Nanobody variants against Spore-associated protein A

The starting design was a 122-residue nanobody with no reliably predicted position on its target, Spore-associated protein A. All structures and binding outcomes here were computed, not measured.

Target sequence: MSRLRTAVRAAASVSVLTAAVLTAPQAVAAEQPAPVAAAANVCGTGYTLRKAIPLPLGTDPGERLATLFAYENGGKGCVILDNNVGRSRYMFVQVCKVGGTSCDKNSGNFSEYAGPVYVSGFACAPVTAKMGTSSSSLYIDYKSDYVFPCG

Starting design: QVQLVESGGALVQPGGSLRLSCAASGFTISNYVMRWYRQAPGKEREWVAGINARYSYTSYEDSVEGRFTISRDDARNTVYLQMNSLKPEDTAVYYCTKRGFDEELQFPTTYWGQGTQVTVSS

In silico complex, binder last:
């Protein structure tokens, strides 16, 4: 039920220069990029958001019952189904490699979200998302091969 | 800055009524799922009620359905919990929450208020 919000902030190395005691050259001439900890989401370090799809499709954002979040890390994909109802519901999320041959899925009664689920190559990967009062009483039964880019 | 400030908690006799308020700032409540949770002494927090961005979809924990009503006033950016027919087992700290996308985490998170105490005793 409770999913802890985990924010992992890793400070990248900030060391720029060791100033020499003797006549160190004046100042770094160029700005140093600040060390940036990768934001940690449930998918893990390196995953960045690609899509957020309100479900059912065509729903006014204030009327949506769920949101499908898709993240990318290089060629890898991660999918989460977020619960917008505010109460525990049956939820199912699945991603497979193109052709449906290697799948990762998560299902159950969740109050916050289902997933994460992962695919090692996301091109044309089919994604399935379901939500309802039970696995046999669904008001969301979504499938698409186009959540992640094809090509 | 997201803030949620609950008020309206009080000591009340069994059978009484209270209305809790949750004033929100730093965001527009109509864009988010808003929920009430409660925590009784020595127990884990439990979900009580939820309202999505429209009044057409509200939901309740079984033991409060028919007695509690969640609502909101978009002009005041405030969520309410009307609690009727209160019982000693409703005694708890009540928390208002917002669940929404956090840009830094790139994931939806739940934000909590500080809570308001409701005590039902004779």
């Amino acid at each position: 039920m409770s999913r802890l919000r985990t924010a992992v902030r890793a400070a990248a190395s900030v060391s720029v220069l060791t100033a020499a005691v003797l006549t160190a050259p004046q100042a770094v001439a160029a700005e140093q990029p600040a060390p940036v900890a990768a934001a940690a989401n449930v998918c893990g370090t390196g995953y960045t958001l690609r899509k957020a799809i309100p479900l059912p499709l065509g729903t006014d954002p204030g009327e949506r019952l769920a949101t499908l979040f898709a993240y990318e890390n290089g060629g890898k994909g991660c999918v989460i189904l977020d619960n917008n109802v505010g109460r525990s519901r049956y939820m199912f999320v699945q991603v497979c490699k193109v052709g449906g041959t290697s799948c990762d899925k998560n299902s159950g009664n969740f109050s916050e979200y289902a997933g994460p689920v992962y695919v090692s190559g996301f091109a044309c990967a089919p994604v399935t998302a379901k939500m309802g009062t039970s696995s046999s009483s669904l008001y969301i039964d979504y499938k698409s091969d186009y959540v992640f880019p094809c090509g | 800055q997201v803030q949620l400030v609950e008020s309206g908690g009080a000591l009340v006799q069994p059978g009484g009524s209270l209305r809790l308020s949750c004033a929100a700032s730093g965001f527009t409540i109509s864009n988010y799922v808003m929920r009430w949770y409660r925590q009784a002494p020595g127990k884990e927090r439990e979900w009580v009620a939820g309202i999505n961005a429209r009044y057409s979809y509200t939901s309740y924990e079984d033991s409060v359905e028919g007695r509690f009503t969640i609502s909101r006033d978009d002009a005041r950016n405030t969520v309410y919990l009307q609690m009727n027919s209160l019982k000693p087992e409703d005694t708890a700290v009540y928390y208002c929450t917002k669940r929404g996308f956090d840009e830094e985490l790139q994931f939806p998170t739940t934000y909590w208020g500080q809570g308001t105490q409701v005590t039902v005793s004779s």

Numbering is sequential along each chain, not by an antibody scheme. Mutations were made in the nanobody, always on the best design so far, called the template.

The first design changed V to L at position 33, and the predicted effect was inconsequential. In CDR1, L33 rested against target loop residue G86. The variant had a definite pose but no clear advantage, so V33 stayed.

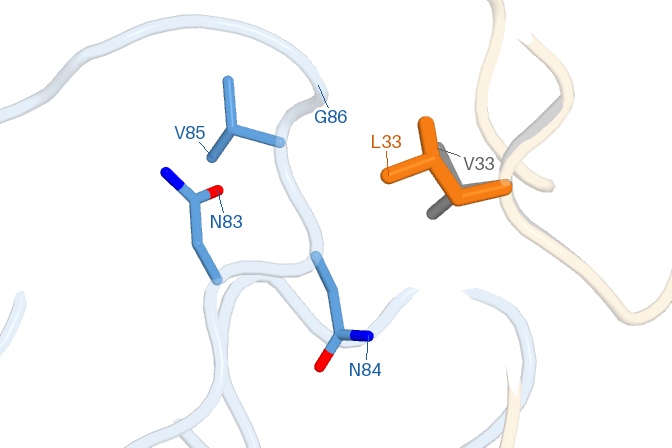
V to L at position 33 with target N83 to G86, showing the old side chain in gray, the new in orange and target residues in blue. Each close-up shows one of several predicted models, with close polar atoms joined by dashes; the text follows the consensus of the predictions, so the two can differ.

With R to D at position 99, predicted binding favored the template. The mutation reversed a charge in CDR3, but neither design had a dependable pose, so no contacts explained the loss.

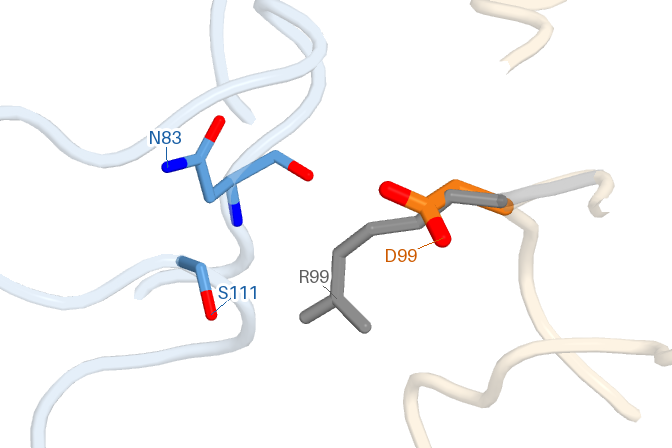
R to D at position 99, with target N83 and S111.

For R to K at position 99 with F to P at position 107, predicted affinity went down. CDR3 kept its positive charge and traded an aromatic ring for proline. The pose remained uncertain, as did the cause.

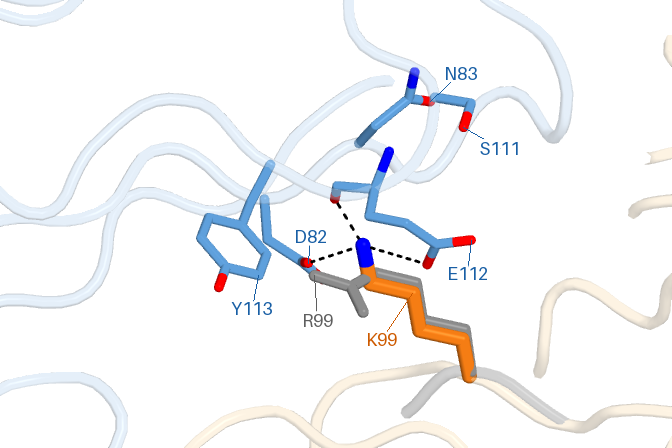
R to K at position 99, with target D82, E112 and Y113.

The next design combined S to W at position 59, R to N at position 99, E to W at position 104 and L to W at position 105, and the computed verdict was detrimental. Three bulky rings entered CDR2 and CDR3, with no trustworthy contacts to interpret.

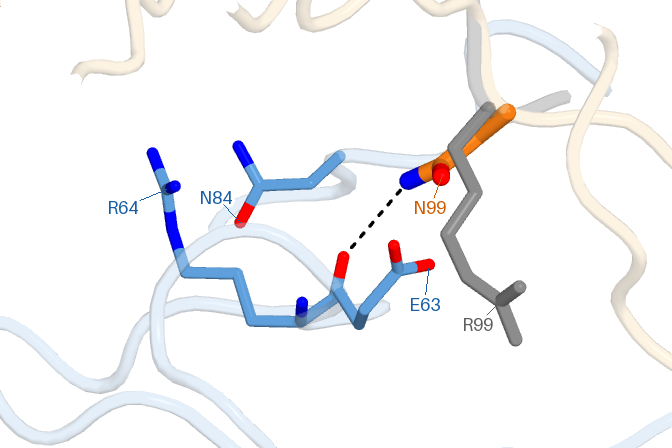
R to N at position 99, with target E63, R64 and N84.

Pairing S to V at position 59 with F to I at position 101 left the predicted advantage with the template. Both new side chains were branched and nonpolar, but their placement was unresolved. The starting design remained the template.

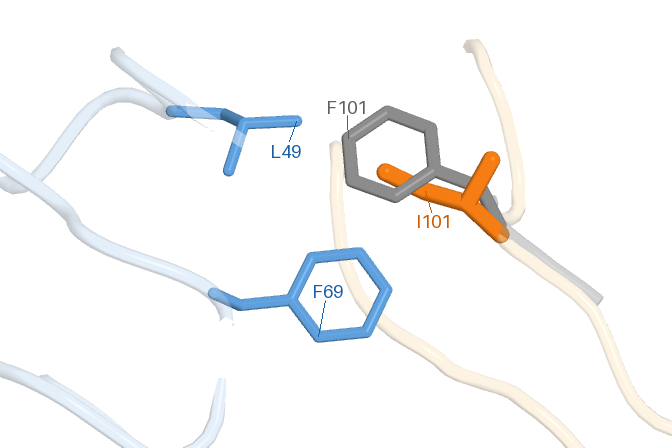
F to I at position 101, with target L49 and F69.

With L to A at position 105 and T to V at position 109, predicted affinity went up, and this design became the template. It had a defined pose in which A105 grazed target A39, A40 and N41, while V109 made no lasting contact. Such sparse contacts suggested an indirect effect on CDR3 shape, although neither mutation was tested alone.

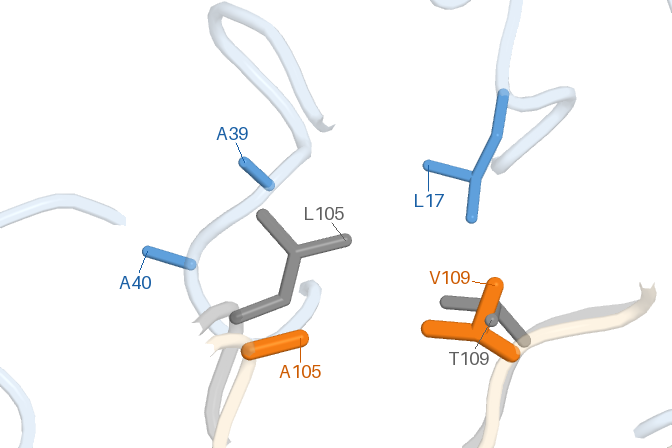
L to A at position 105 and T to V at position 109, with target L17, A39 and A40.

Changing F to I at position 107 was predicted to be strongly detrimental. The template's F107 lay against target N41, V42, I80 and Y113, whereas the variant could not be placed reliably. The smaller, branched isoleucine probably covered this largely nonpolar patch less well.

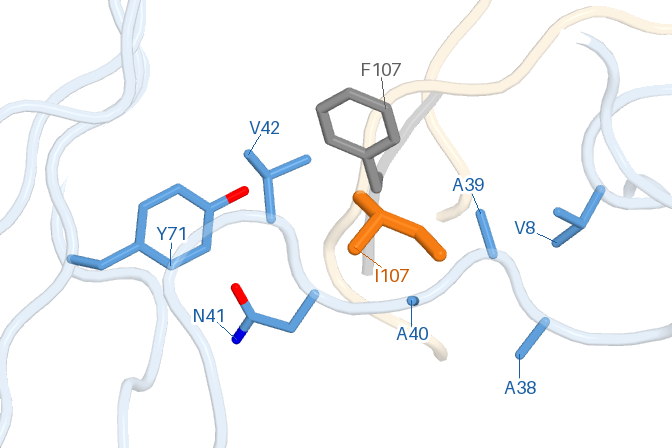
F to I at position 107, with target N41, V42 and Y71.

Against a design with R to A at position 35, R to P at position 99, F to Y at position 101 and F to L at position 107, the template held a large predicted advantage. Its R35 hydrogen-bonded to the target backbone at N83, G86 and S111, and its R99 formed salt bridges with target D82 and E112. The variant lacked both arginines, altered two packing rings and had no clear pose. Any of these changes could have contributed.

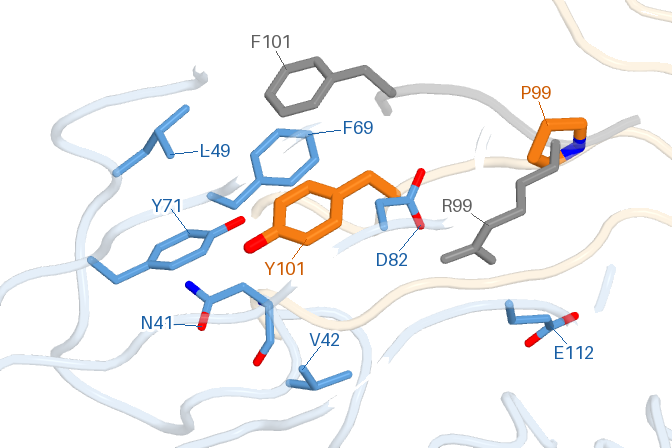
F to Y at position 101 and R to P at position 99, with target L49, F69, D82 and E112.

After F to W at position 101, expected affinity fell. F101 had packed against target strand residues L49 and F69, and with tryptophan the pose became uncertain. The larger ring may have fitted poorly on that hydrophobic surface.

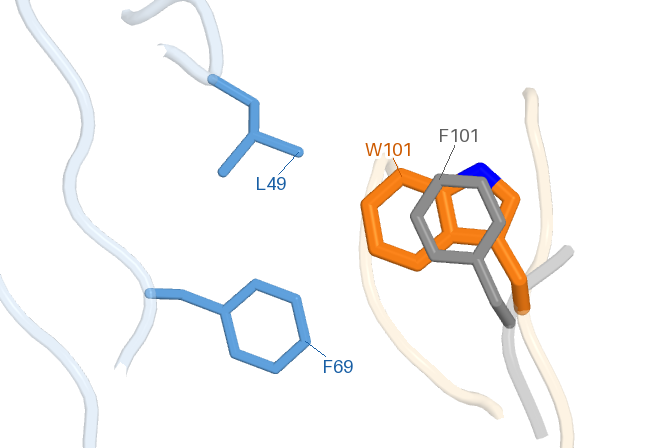
F to W at position 101, with target L49 and F69.

Together, Y to G at position 55, R to H at position 99, E to S at position 104 and A to L at position 105 were predicted to be strongly beneficial, giving a new template. In place of arginine's salt bridges, H99 hydrogen-bonded to target D82 and packed against both D82 and E112. G55 gave up tyrosine's packing on target G62 and E63, S104 lost a glancing contact with target A39, and the restored L105 met target V36.

The pose also shifted, adding a hydrogen bond from binder S56 to target E63 and packing between binder P108 and target I80. Shorter side chains may have let the nanobody settle differently, but no single mutation could be credited.

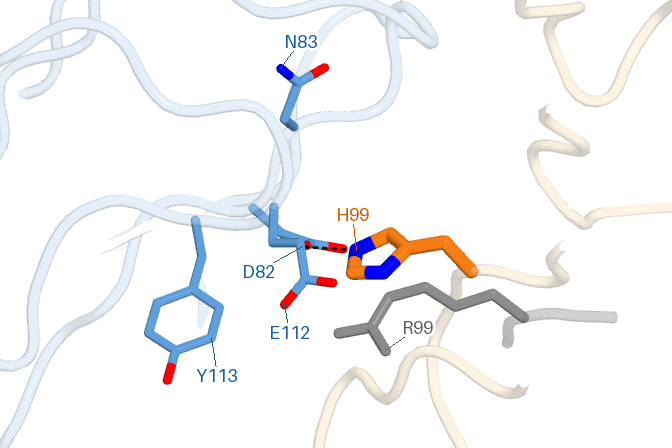
R to H at position 99, with target D82, N83, E112 and Y113.

When F to I at position 107 was tried in this background, predicted binding favored the template. F107 had contacted target V42 and I80. In a shifted pose, I107 kept target V42 and met N41 and Y71 but lost I80, again suggesting that the ring suited this patch better.

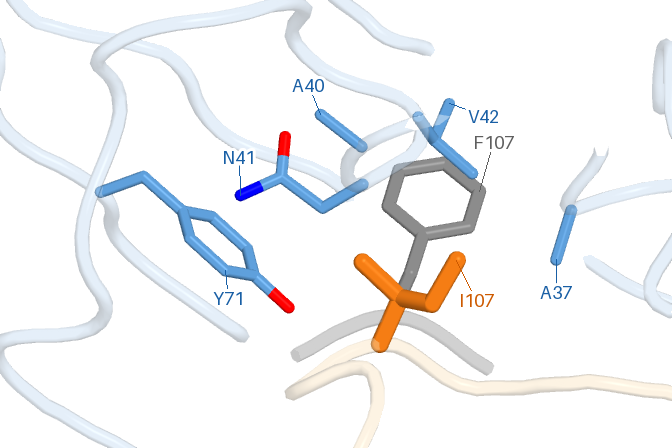
F to I at position 107, with target A40, N41, V42 and Y71.

For N to Y at position 52, F to Y at position 101, T to H at position 110 and Y to Q at position 111, predicted affinity dropped sharply, and no reliable pose remained. N52 had only brushed target G62, E63 and N84, and Y111 had no steady partner. Possible causes included crowding at position 52, a hydroxyl beside target L49 and F69, and loss of the hydrogen bond from T110 to target E112.

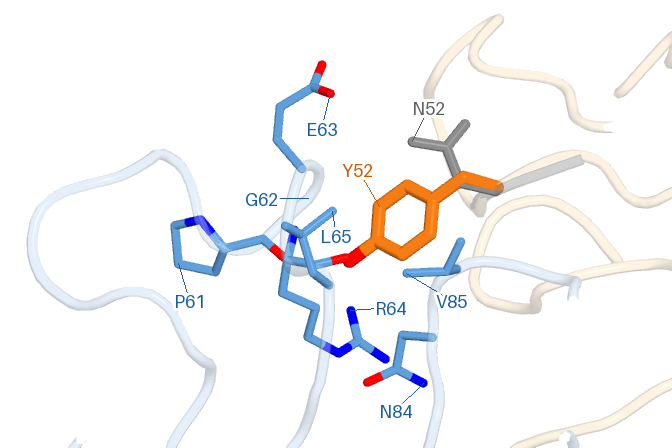
N to Y at position 52, with target G62, E63 and N84.

The computed verdict on N to D at position 31, R to N at position 54, H to A at position 99 and L to Y at position 105 was strongly detrimental. In the template, R54 formed a salt bridge with target D60, and H99 bonded to target D82. The variant, whose placement was unclear, removed both partners and added negative charge, plausibly a poor match for this acidic surface.

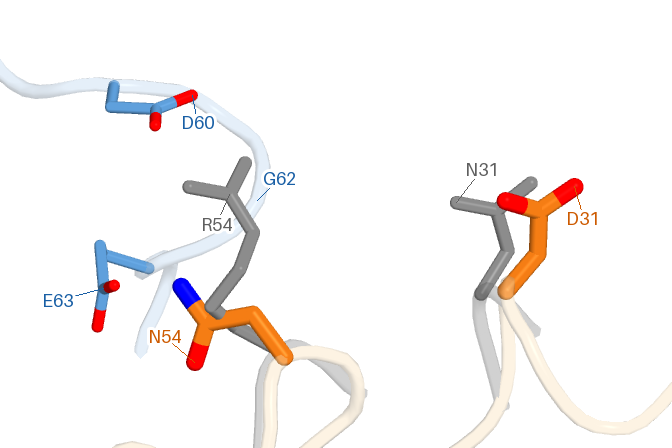
R to N at position 54 and N to D at position 31, with target D60, G62 and E63.

Combining N to T at position 31, H to R at position 99, D to S at position 102 and L to S at position 105 left the template far ahead in predicted binding. The pose became unreliable. Serine may have forfeited leucine's hydrophobic contact with target V36. Arginine at position 99 had paired with target D82 and E112 earlier, so it could not simply be blamed.

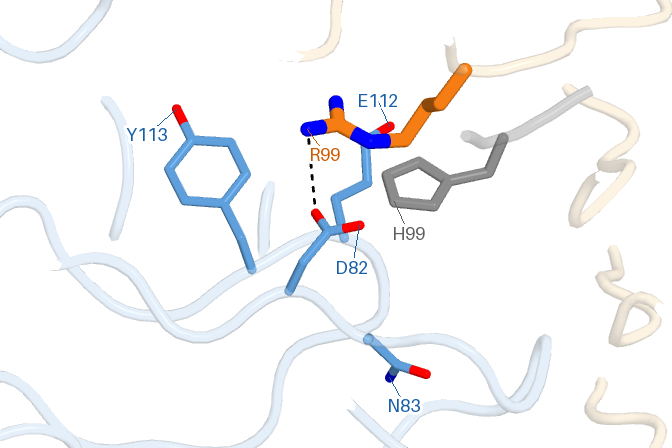
H to R at position 99, with target D82, N83, E112 and Y113.

With Y to L at position 57, predicted affinity rose, and the mutation was carried forward. Both side chains packed against target loop residue V85, and the pose shifted. Leucine may have fitted that small nonpolar partner better, though the contacts alone did not explain the gain.

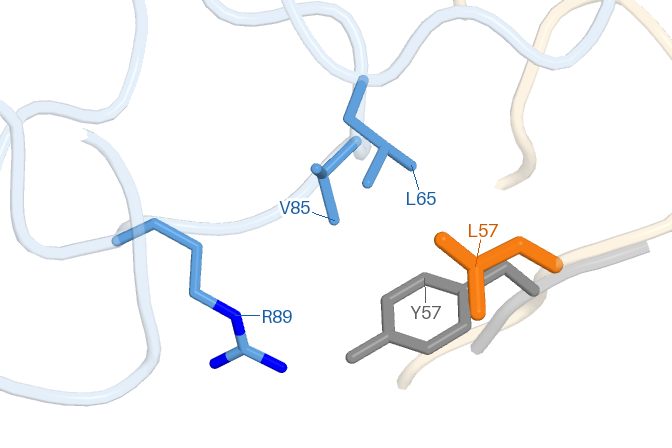
Y to L at position 57, with target L65, V85 and R89.

A design with R to H at position 54, S to Y at position 56, L to E at position 57 and Q to V at position 106 was predicted to fare far worse and had no dependable pose. It replaced the CDR2 partners of target D60 and E63 and put a charge where leucine had met target V85, all plausible costs. Q106 had bonded to target Y71 through its own backbone, leaving its side chain's role unclear.

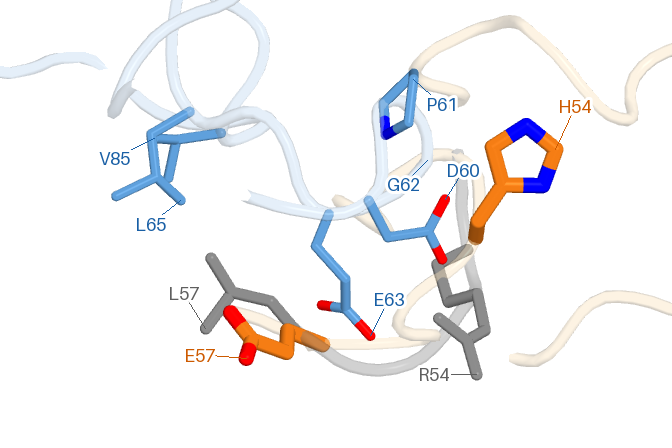
R to H at position 54 and L to E at position 57, with target D60, E63 and V85.

The best design overall carried G55, L57, H99, S104 and V109, with position 105 back at its original leucine. It had a confidently modelled interface and was predicted to bind far better than the start.

Final design: QVQLVESGGALVQPGGSLRLSCAASGFTISNYVMRWYRQAPGKEREWVAGINARGSLTSYEDSVEGRFTISRDDARNTVYLQMNSLKPEDTAVYYCTKHGFDESLQFPVTYWGQGTQVTVSS

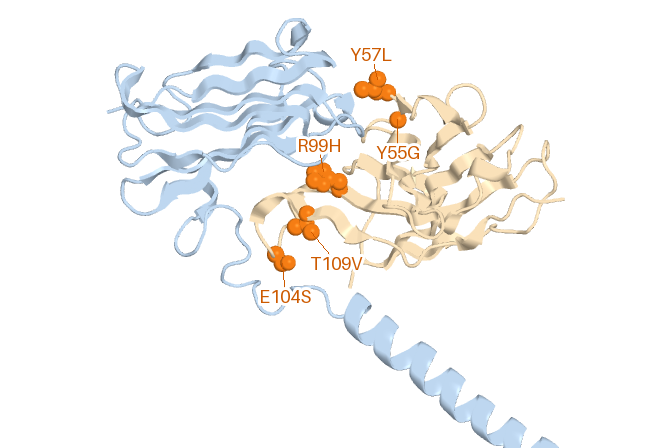
The final complex, with the target pale blue, the binder pale orange and side chains that differ from the start as orange spheres.

The predictions favored a binder that combined hydrophobic packing with polar partners for the target's acidic residues. In CDR3, F101 covered target L49 and F69, F107 met target A40 to V42, and P108 lay against target F69, I80 and D82. In CDR2, L57 packed on target V85. Single mutations supported phenylalanine over tryptophan at position 101, phenylalanine over isoleucine at 107, and leucine over tyrosine at 57.

On the polar side, the favored design paired R54 with target D60, S56 with target E63, H99 with target D82 and T110 with target E112, while binder R35 and W47 hydrogen-bonded to the target backbone. These preferences were less certain, resting mostly on modelled contacts and combined mutations. The predictions argued against aspartate at position 99, against replacing either phenylalanine with the residues tried, and against removing several of these polar partners at once.